# Fitting a beta sheet to a DUF2634 helix and loop

A helix and its adjoining loop, with greasy and polar side chains lying close together, pose an awkward chemical problem: a binder has to cover the hydrocarbon without stranding groups that would otherwise hydrogen-bond to water. Here that surface belonged to a DUF2634 domain-containing protein from Bacillota, and the binder was an 88-residue miniprotein.

Target sequence: MIDYKIESGDLVRKGLRDLQMVEGIGSKKQSMLIRLIVERGSFIYDEGLGSRLKLLYREKPSRVPAMADVYVREALEPEEDILIERVEVQWLDKKKILILVYFTWSEIQDRLEVII

Starting binder: MKPELKLEKIREEGDRVILLLNEDGVKISITMDKDGEILEASSEEPIAASGYIMSDDTRAIILVTPRAVYIILVALPEKEFFVQVINQ

No experiment stands behind these structures or outcomes; all are computed predictions. Each variant was made from the working design, the best binder so far, and replaced it only if predicted to bind better.

## The sheet and its loops

The first variant carried L to K at position 73 and E to R at position 78, and the predicted change in binding was a decrease. On strand 7, the binder's L73 had nestled against target V38, F43 and L49, while its loop residue E78 lay against target Y45. Neither replacement held a contact, and the binder sat differently. A charge probably suited that greasy patch poorly, though the edits were not separated.

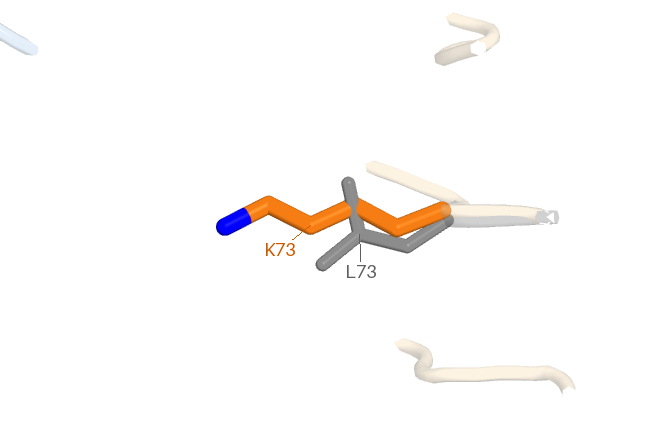
L to K at position 73, old binder laid onto the new pose, with the old side chain gray, the new one orange and no target residue (blue elsewhere) near enough to draw. Here and below, any dashes link polar atoms that lie close in one sampled model; the description keeps to bonds found in a majority of the models.

E to P at position 78 alone produced tighter predicted binding and was carried forward. Proline gave up the contact with target Y45, and binder Y52 lost its hydrogen bond to target Q30, so the contacts did not explain the gain. Proline may have stiffened the loop.

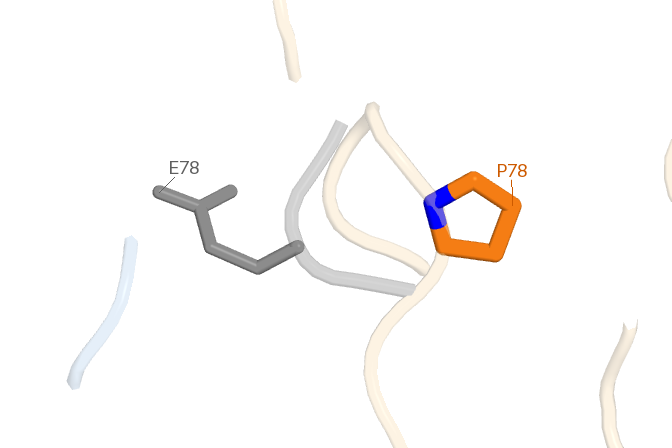
E to P at position 78, overlaid in the new pose, with no target residue nearby.

Y to T at position 52 with M to F at position 54 was predicted to be strongly unfavorable. On strand 5, threonine hydrogen-bonded to target Q30, and phenylalanine kept methionine's packing against target I34, R35 and L49. However, the backbone hydrogen bond to R35 disappeared, as did the bonds from binder S55 and T58 to target D46. The rigid ring may have displaced the strand.

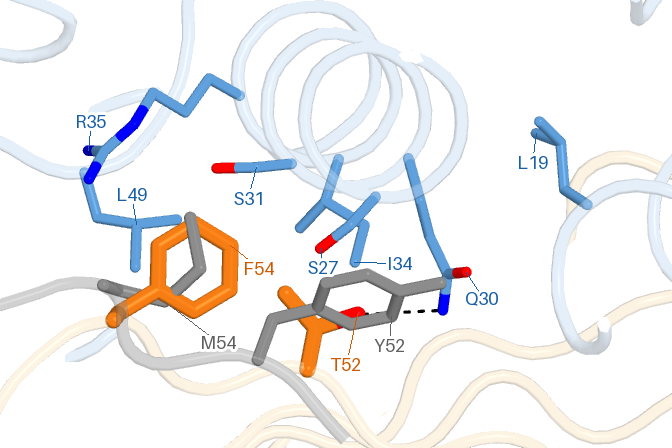
Y to T at position 52 and M to F at position 54, with target Q30, I34, R35 and L49.

With M to N at position 1, A to V at position 68 and A to T at position 75 introduced, predicted affinity fell sharply. The binder could not be placed reliably. Of the three original residues, only A75 had held contacts, with target F43 and Y45, so crowding there was plausible but unproven.

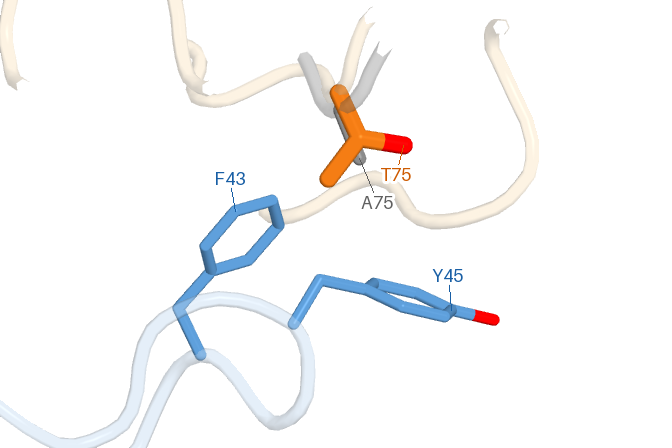
A to T at position 75, laid onto the earlier pose beside target F43 and Y45.

For A to K at position 48 with D to K at position 57, the computed change in binding was an increase, and both entered the working design. Position 48 lost its packing against target L19, while the loop lysine at 57 just grazed target Y45. Removing an acid near target D46 might have helped, but no new salt bridge appeared.

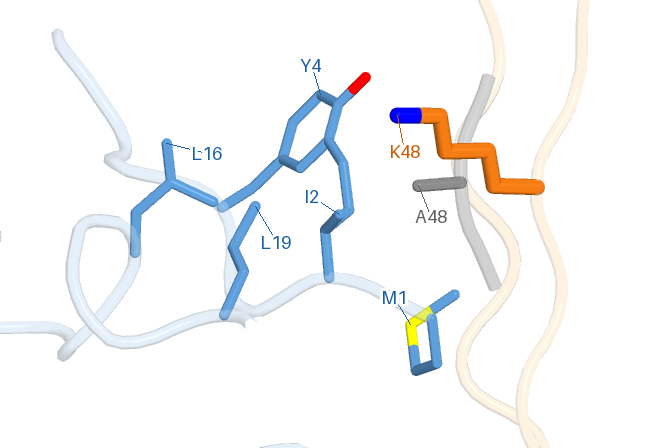
A to K at position 48, with target Y4, L16 and L19.

S to K at position 50, compared with the working design, produced about equivalent predicted binding. The serine had held no steady contact, and lysine only brushed target S27, apparently adding little.

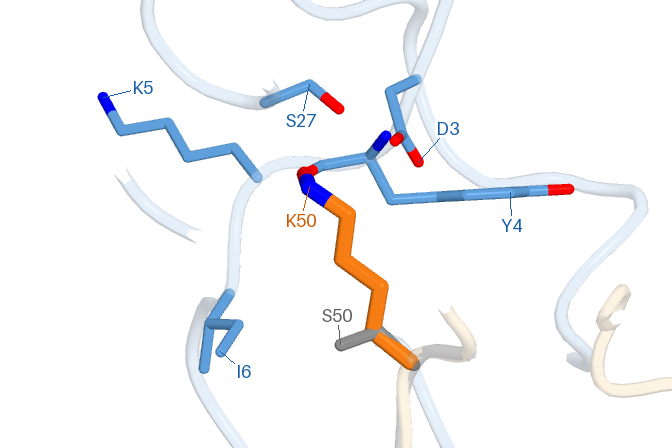
S to K at position 50, overlaid in the new pose near target Y4 and S27.

K to L at position 48, I to P at position 62 and A to E at position 75 were together predicted to be highly unfavorable. No trustworthy pose emerged. Binder I62 had rested on target Q30 and I34, and proline, lacking a backbone NH, could have disrupted strand 6. Glutamate beside the target's aromatic rings was another suspect.

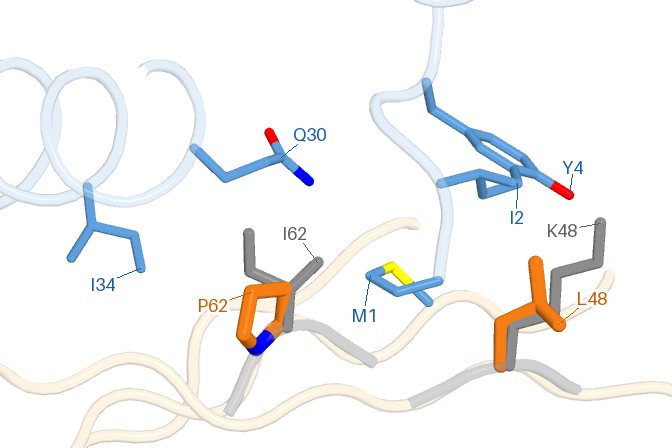
K to L at position 48 and I to P at position 62, laid onto the earlier pose with target Y4, Q30 and I34.

With E to R at position 80 introduced, predicted affinity held steady. The strand 8 glutamate had packed against target Y45 and hydrogen-bonded to it. Arginine did neither, suggesting that these contacts were dispensable or offset by new packing elsewhere.

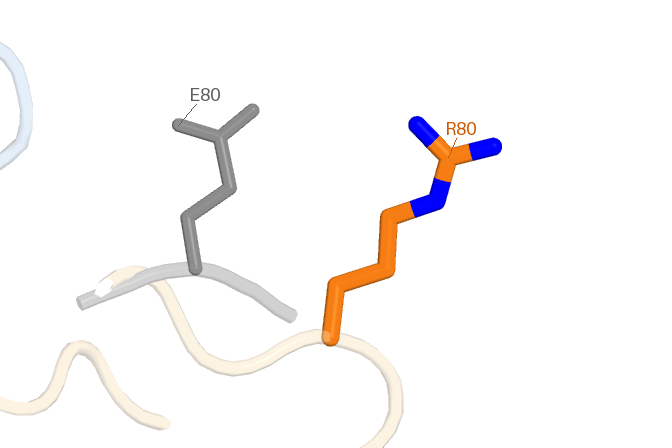
E to R at position 80, overlaid in the new pose, with no target residue nearby.

For K to M at position 48, the predicted change in binding was essentially none. Neither side chain settled against the target, so the charge here seemed unimportant.

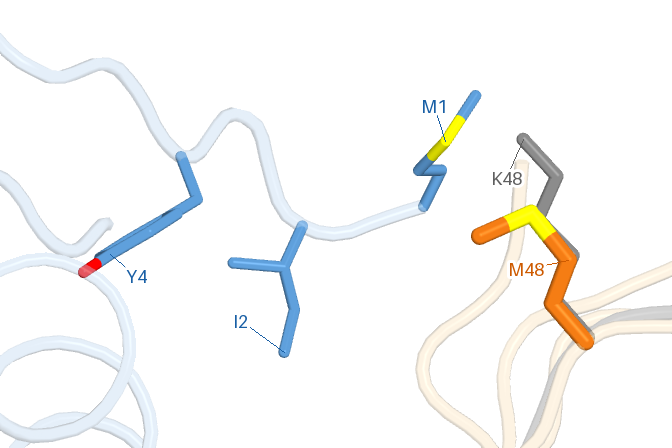
K to M at position 48, with target M1, I2 and Y4.

## The helix-facing strands and their margins

Y to H at position 52, A to G at position 75 and E to K at position 80 produced tighter predicted binding, and all three were kept. Histidine preserved tyrosine's packing against target Q30 and I34, reached S27, and hydrogen-bonded to Q30 and S31. Binder S50 also bonded to target Q30. Glycine surrendered most of alanine's packing, and lysine lay against target Y45 without a hydrogen bond. A compact polar ring matching the helix's polar end was an attractive explanation, although no variant isolated it.

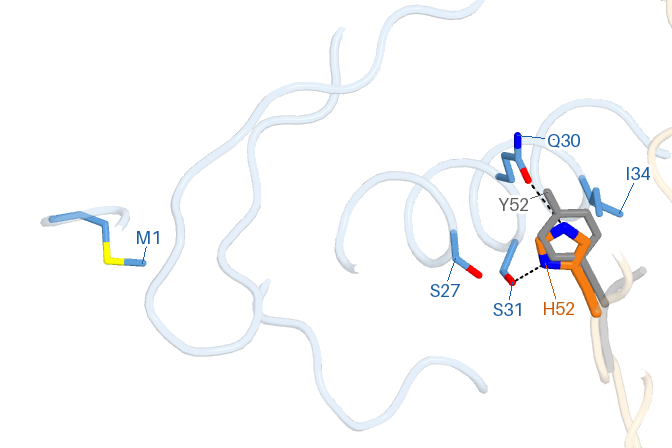
Y to H at position 52, with target S27, Q30, S31 and I34.

M to R at position 54, I to Q at position 71 and V to R at position 74 were computed to be very unfavorable, leaving no dependable pose. Binder M54 and I71 had both covered target I34, while binder V74 only skimmed target F43. Burying charged and polar replacements probably cost too much, or the fold itself suffered.

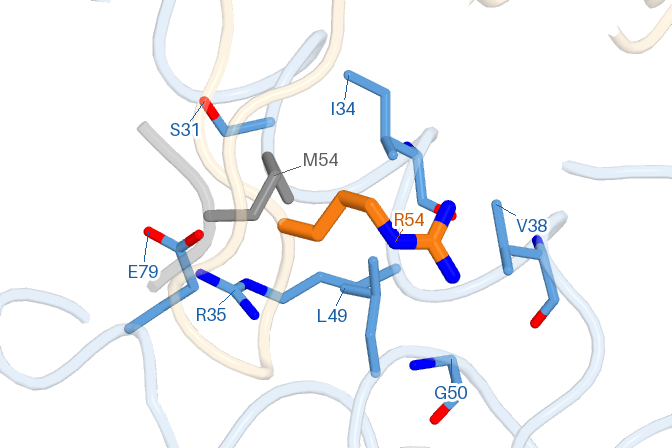
M to R at position 54, laid onto the earlier pose with target I34, R35 and L49.

With N to A at position 87 introduced, modelled affinity stayed about level. Neither residue engaged the target from this loop near the binder's end.

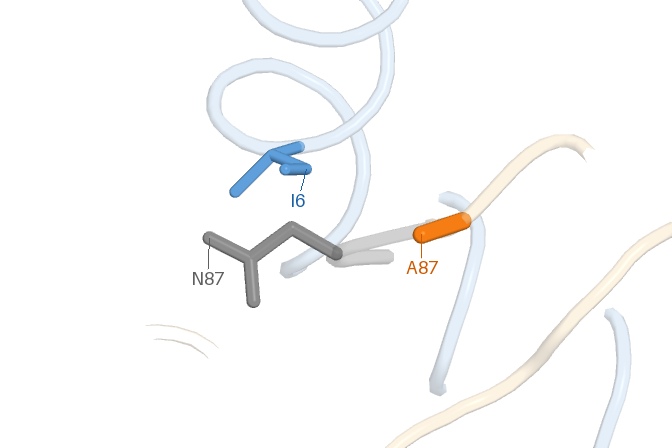
N to A at position 87, overlaid in the new pose near target I6.

For M to I at position 54, the predicted change in binding was a large decrease. Isoleucine still touched target I34 and L49 and kept the backbone bond to R35, but no longer packed against that arginine. Binder H52 also lost its contact with target S27 and its bond to S31. Since phenylalanine and arginine had appeared in poor variants too, methionine's slender, flexible reach probably mattered beyond simple greasiness.

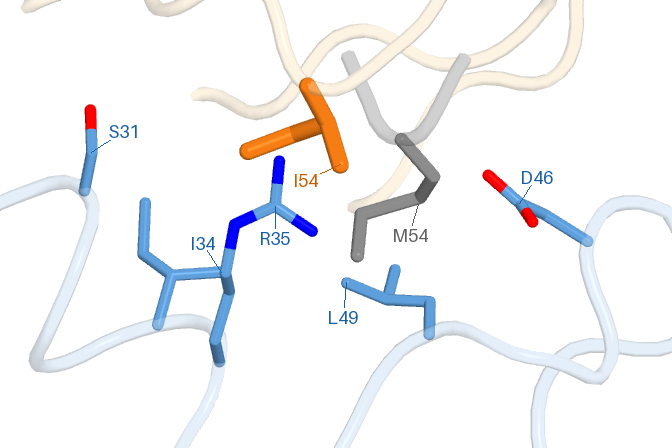
M to I at position 54, with target S31, I34, R35 and L49.

## Where the target's helix meets its loop

E to T at position 4, K to L at position 34 and K to G at position 57, all in binder loops, produced much looser predicted binding. Only K57 had touched the target, lightly, at Y45 and D46. That contact vanished, along with hydrogen bonds from binder S50, M54 and S55. Binder D56 gained a salt bridge to target R35 but approached the like-charged target D46. Glycine may have let the loop rearrange, though the other edits could have contributed.

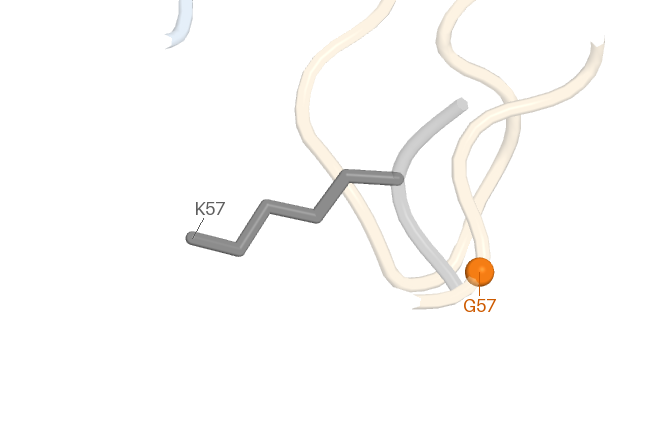
K to G at position 57, overlaid in the new pose, with no target residue nearby.

L to Q at position 73 was predicted to be strongly unfavorable. Glutamine still met target V38 and F43 but lost L49, and binder S55 lost its bond to target D46. Taken with the earlier lysine variant, this suggested that the patch needed a nonpolar partner.

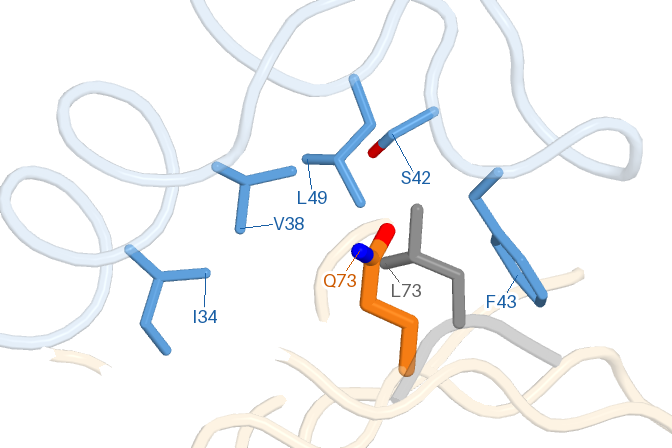
L to Q at position 73, with target V38, F43 and L49.

With T to I at position 58, K to E at position 80 and I to V at position 86 introduced, predicted affinity fell. All three positions kept their packing partners, but isoleucine lacked the hydroxyl through which threonine, on strand 6, had bonded to target D46. Binder S55 let go of that carboxylate too, making lost hydrogen bonds a likely contributor.

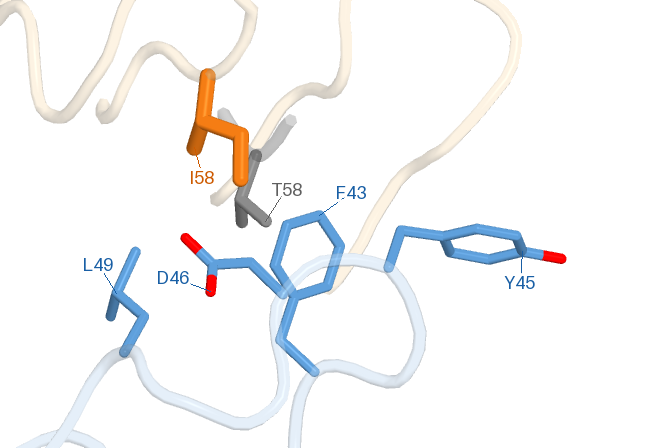
T to I at position 58, with target F43, Y45, D46 and L49.

For I to W at position 71, the computed change in binding was a decrease. From strand 7, tryptophan added target L33 and V38 to isoleucine's partners, I34 and I37. Yet the pose shifted, and binder S50 and H52 both lost their bonds to target Q30. The extra bulk apparently spoiled the fit further along the helix.

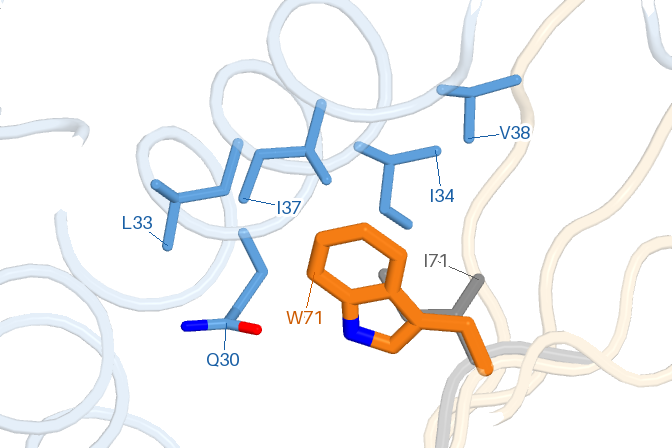
I to W at position 71, overlaid in the new pose with target Q30, L33, I34, I37 and V38.

K to G at position 80 produced roughly equivalent predicted binding, so lysine stayed. Packing against target Y45 dwindled to glancing contact with F43 and Y45, while binder Q84 gained a hydrogen bond to the backbone of target I37. Again, this side chain seemed to matter little.

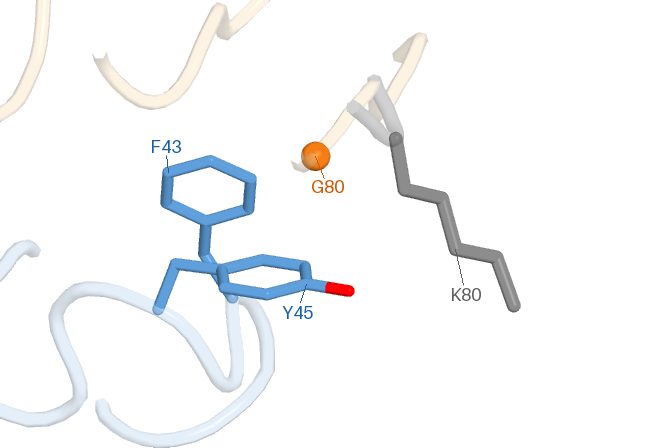
K to G at position 80, overlaid in the new pose with target F43 and Y45.

## The whole interface

The best design combined K48, H52, K57, G75, P78 and K80. It was predicted to bind far better than the starting binder, with a confidently modelled interface.

Final binder: MKPELKLEKIREEGDRVILLLNEDGVKISITMDKDGEILEASSEEPIKASGHIMSDKTRAIILVTPRAVYIILVGLPPKKFFVQVINQ

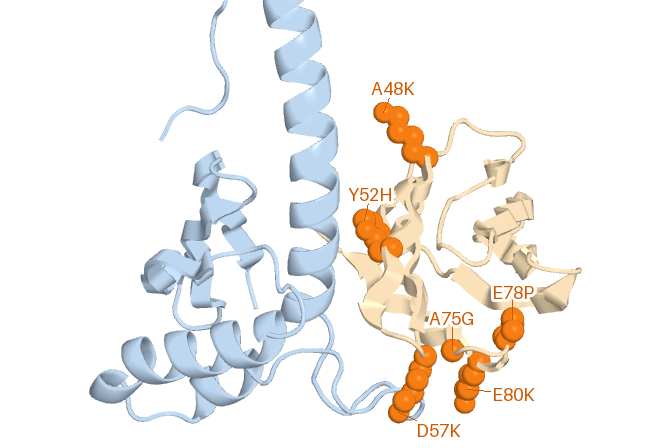
The final complex, target pale blue and binder pale orange, with side chains that differ from the start as orange spheres.

The predictions favored a closely fitted nonpolar center: binder A60, I62 and I71 over target I34, binder I86 against target I37, and binder L73 and F82 against target F43. Single edits argued most directly for flexible methionine at 54, hydrophobic leucine at 73 and moderate bulk at 71.

On either side, they favored compact hydrogen-bonding groups, with binder S50 and H52 facing the target's Q30 and S31, and binder S55 and T58 facing target D46. Binder positions 48, 80 and 87 tolerated change. The things to avoid were polarity or charge in the center, beta branching at 54, oversized rings that displaced the flanking hydrogen bonds and, less certainly, proline within a contact strand or glycine at 57.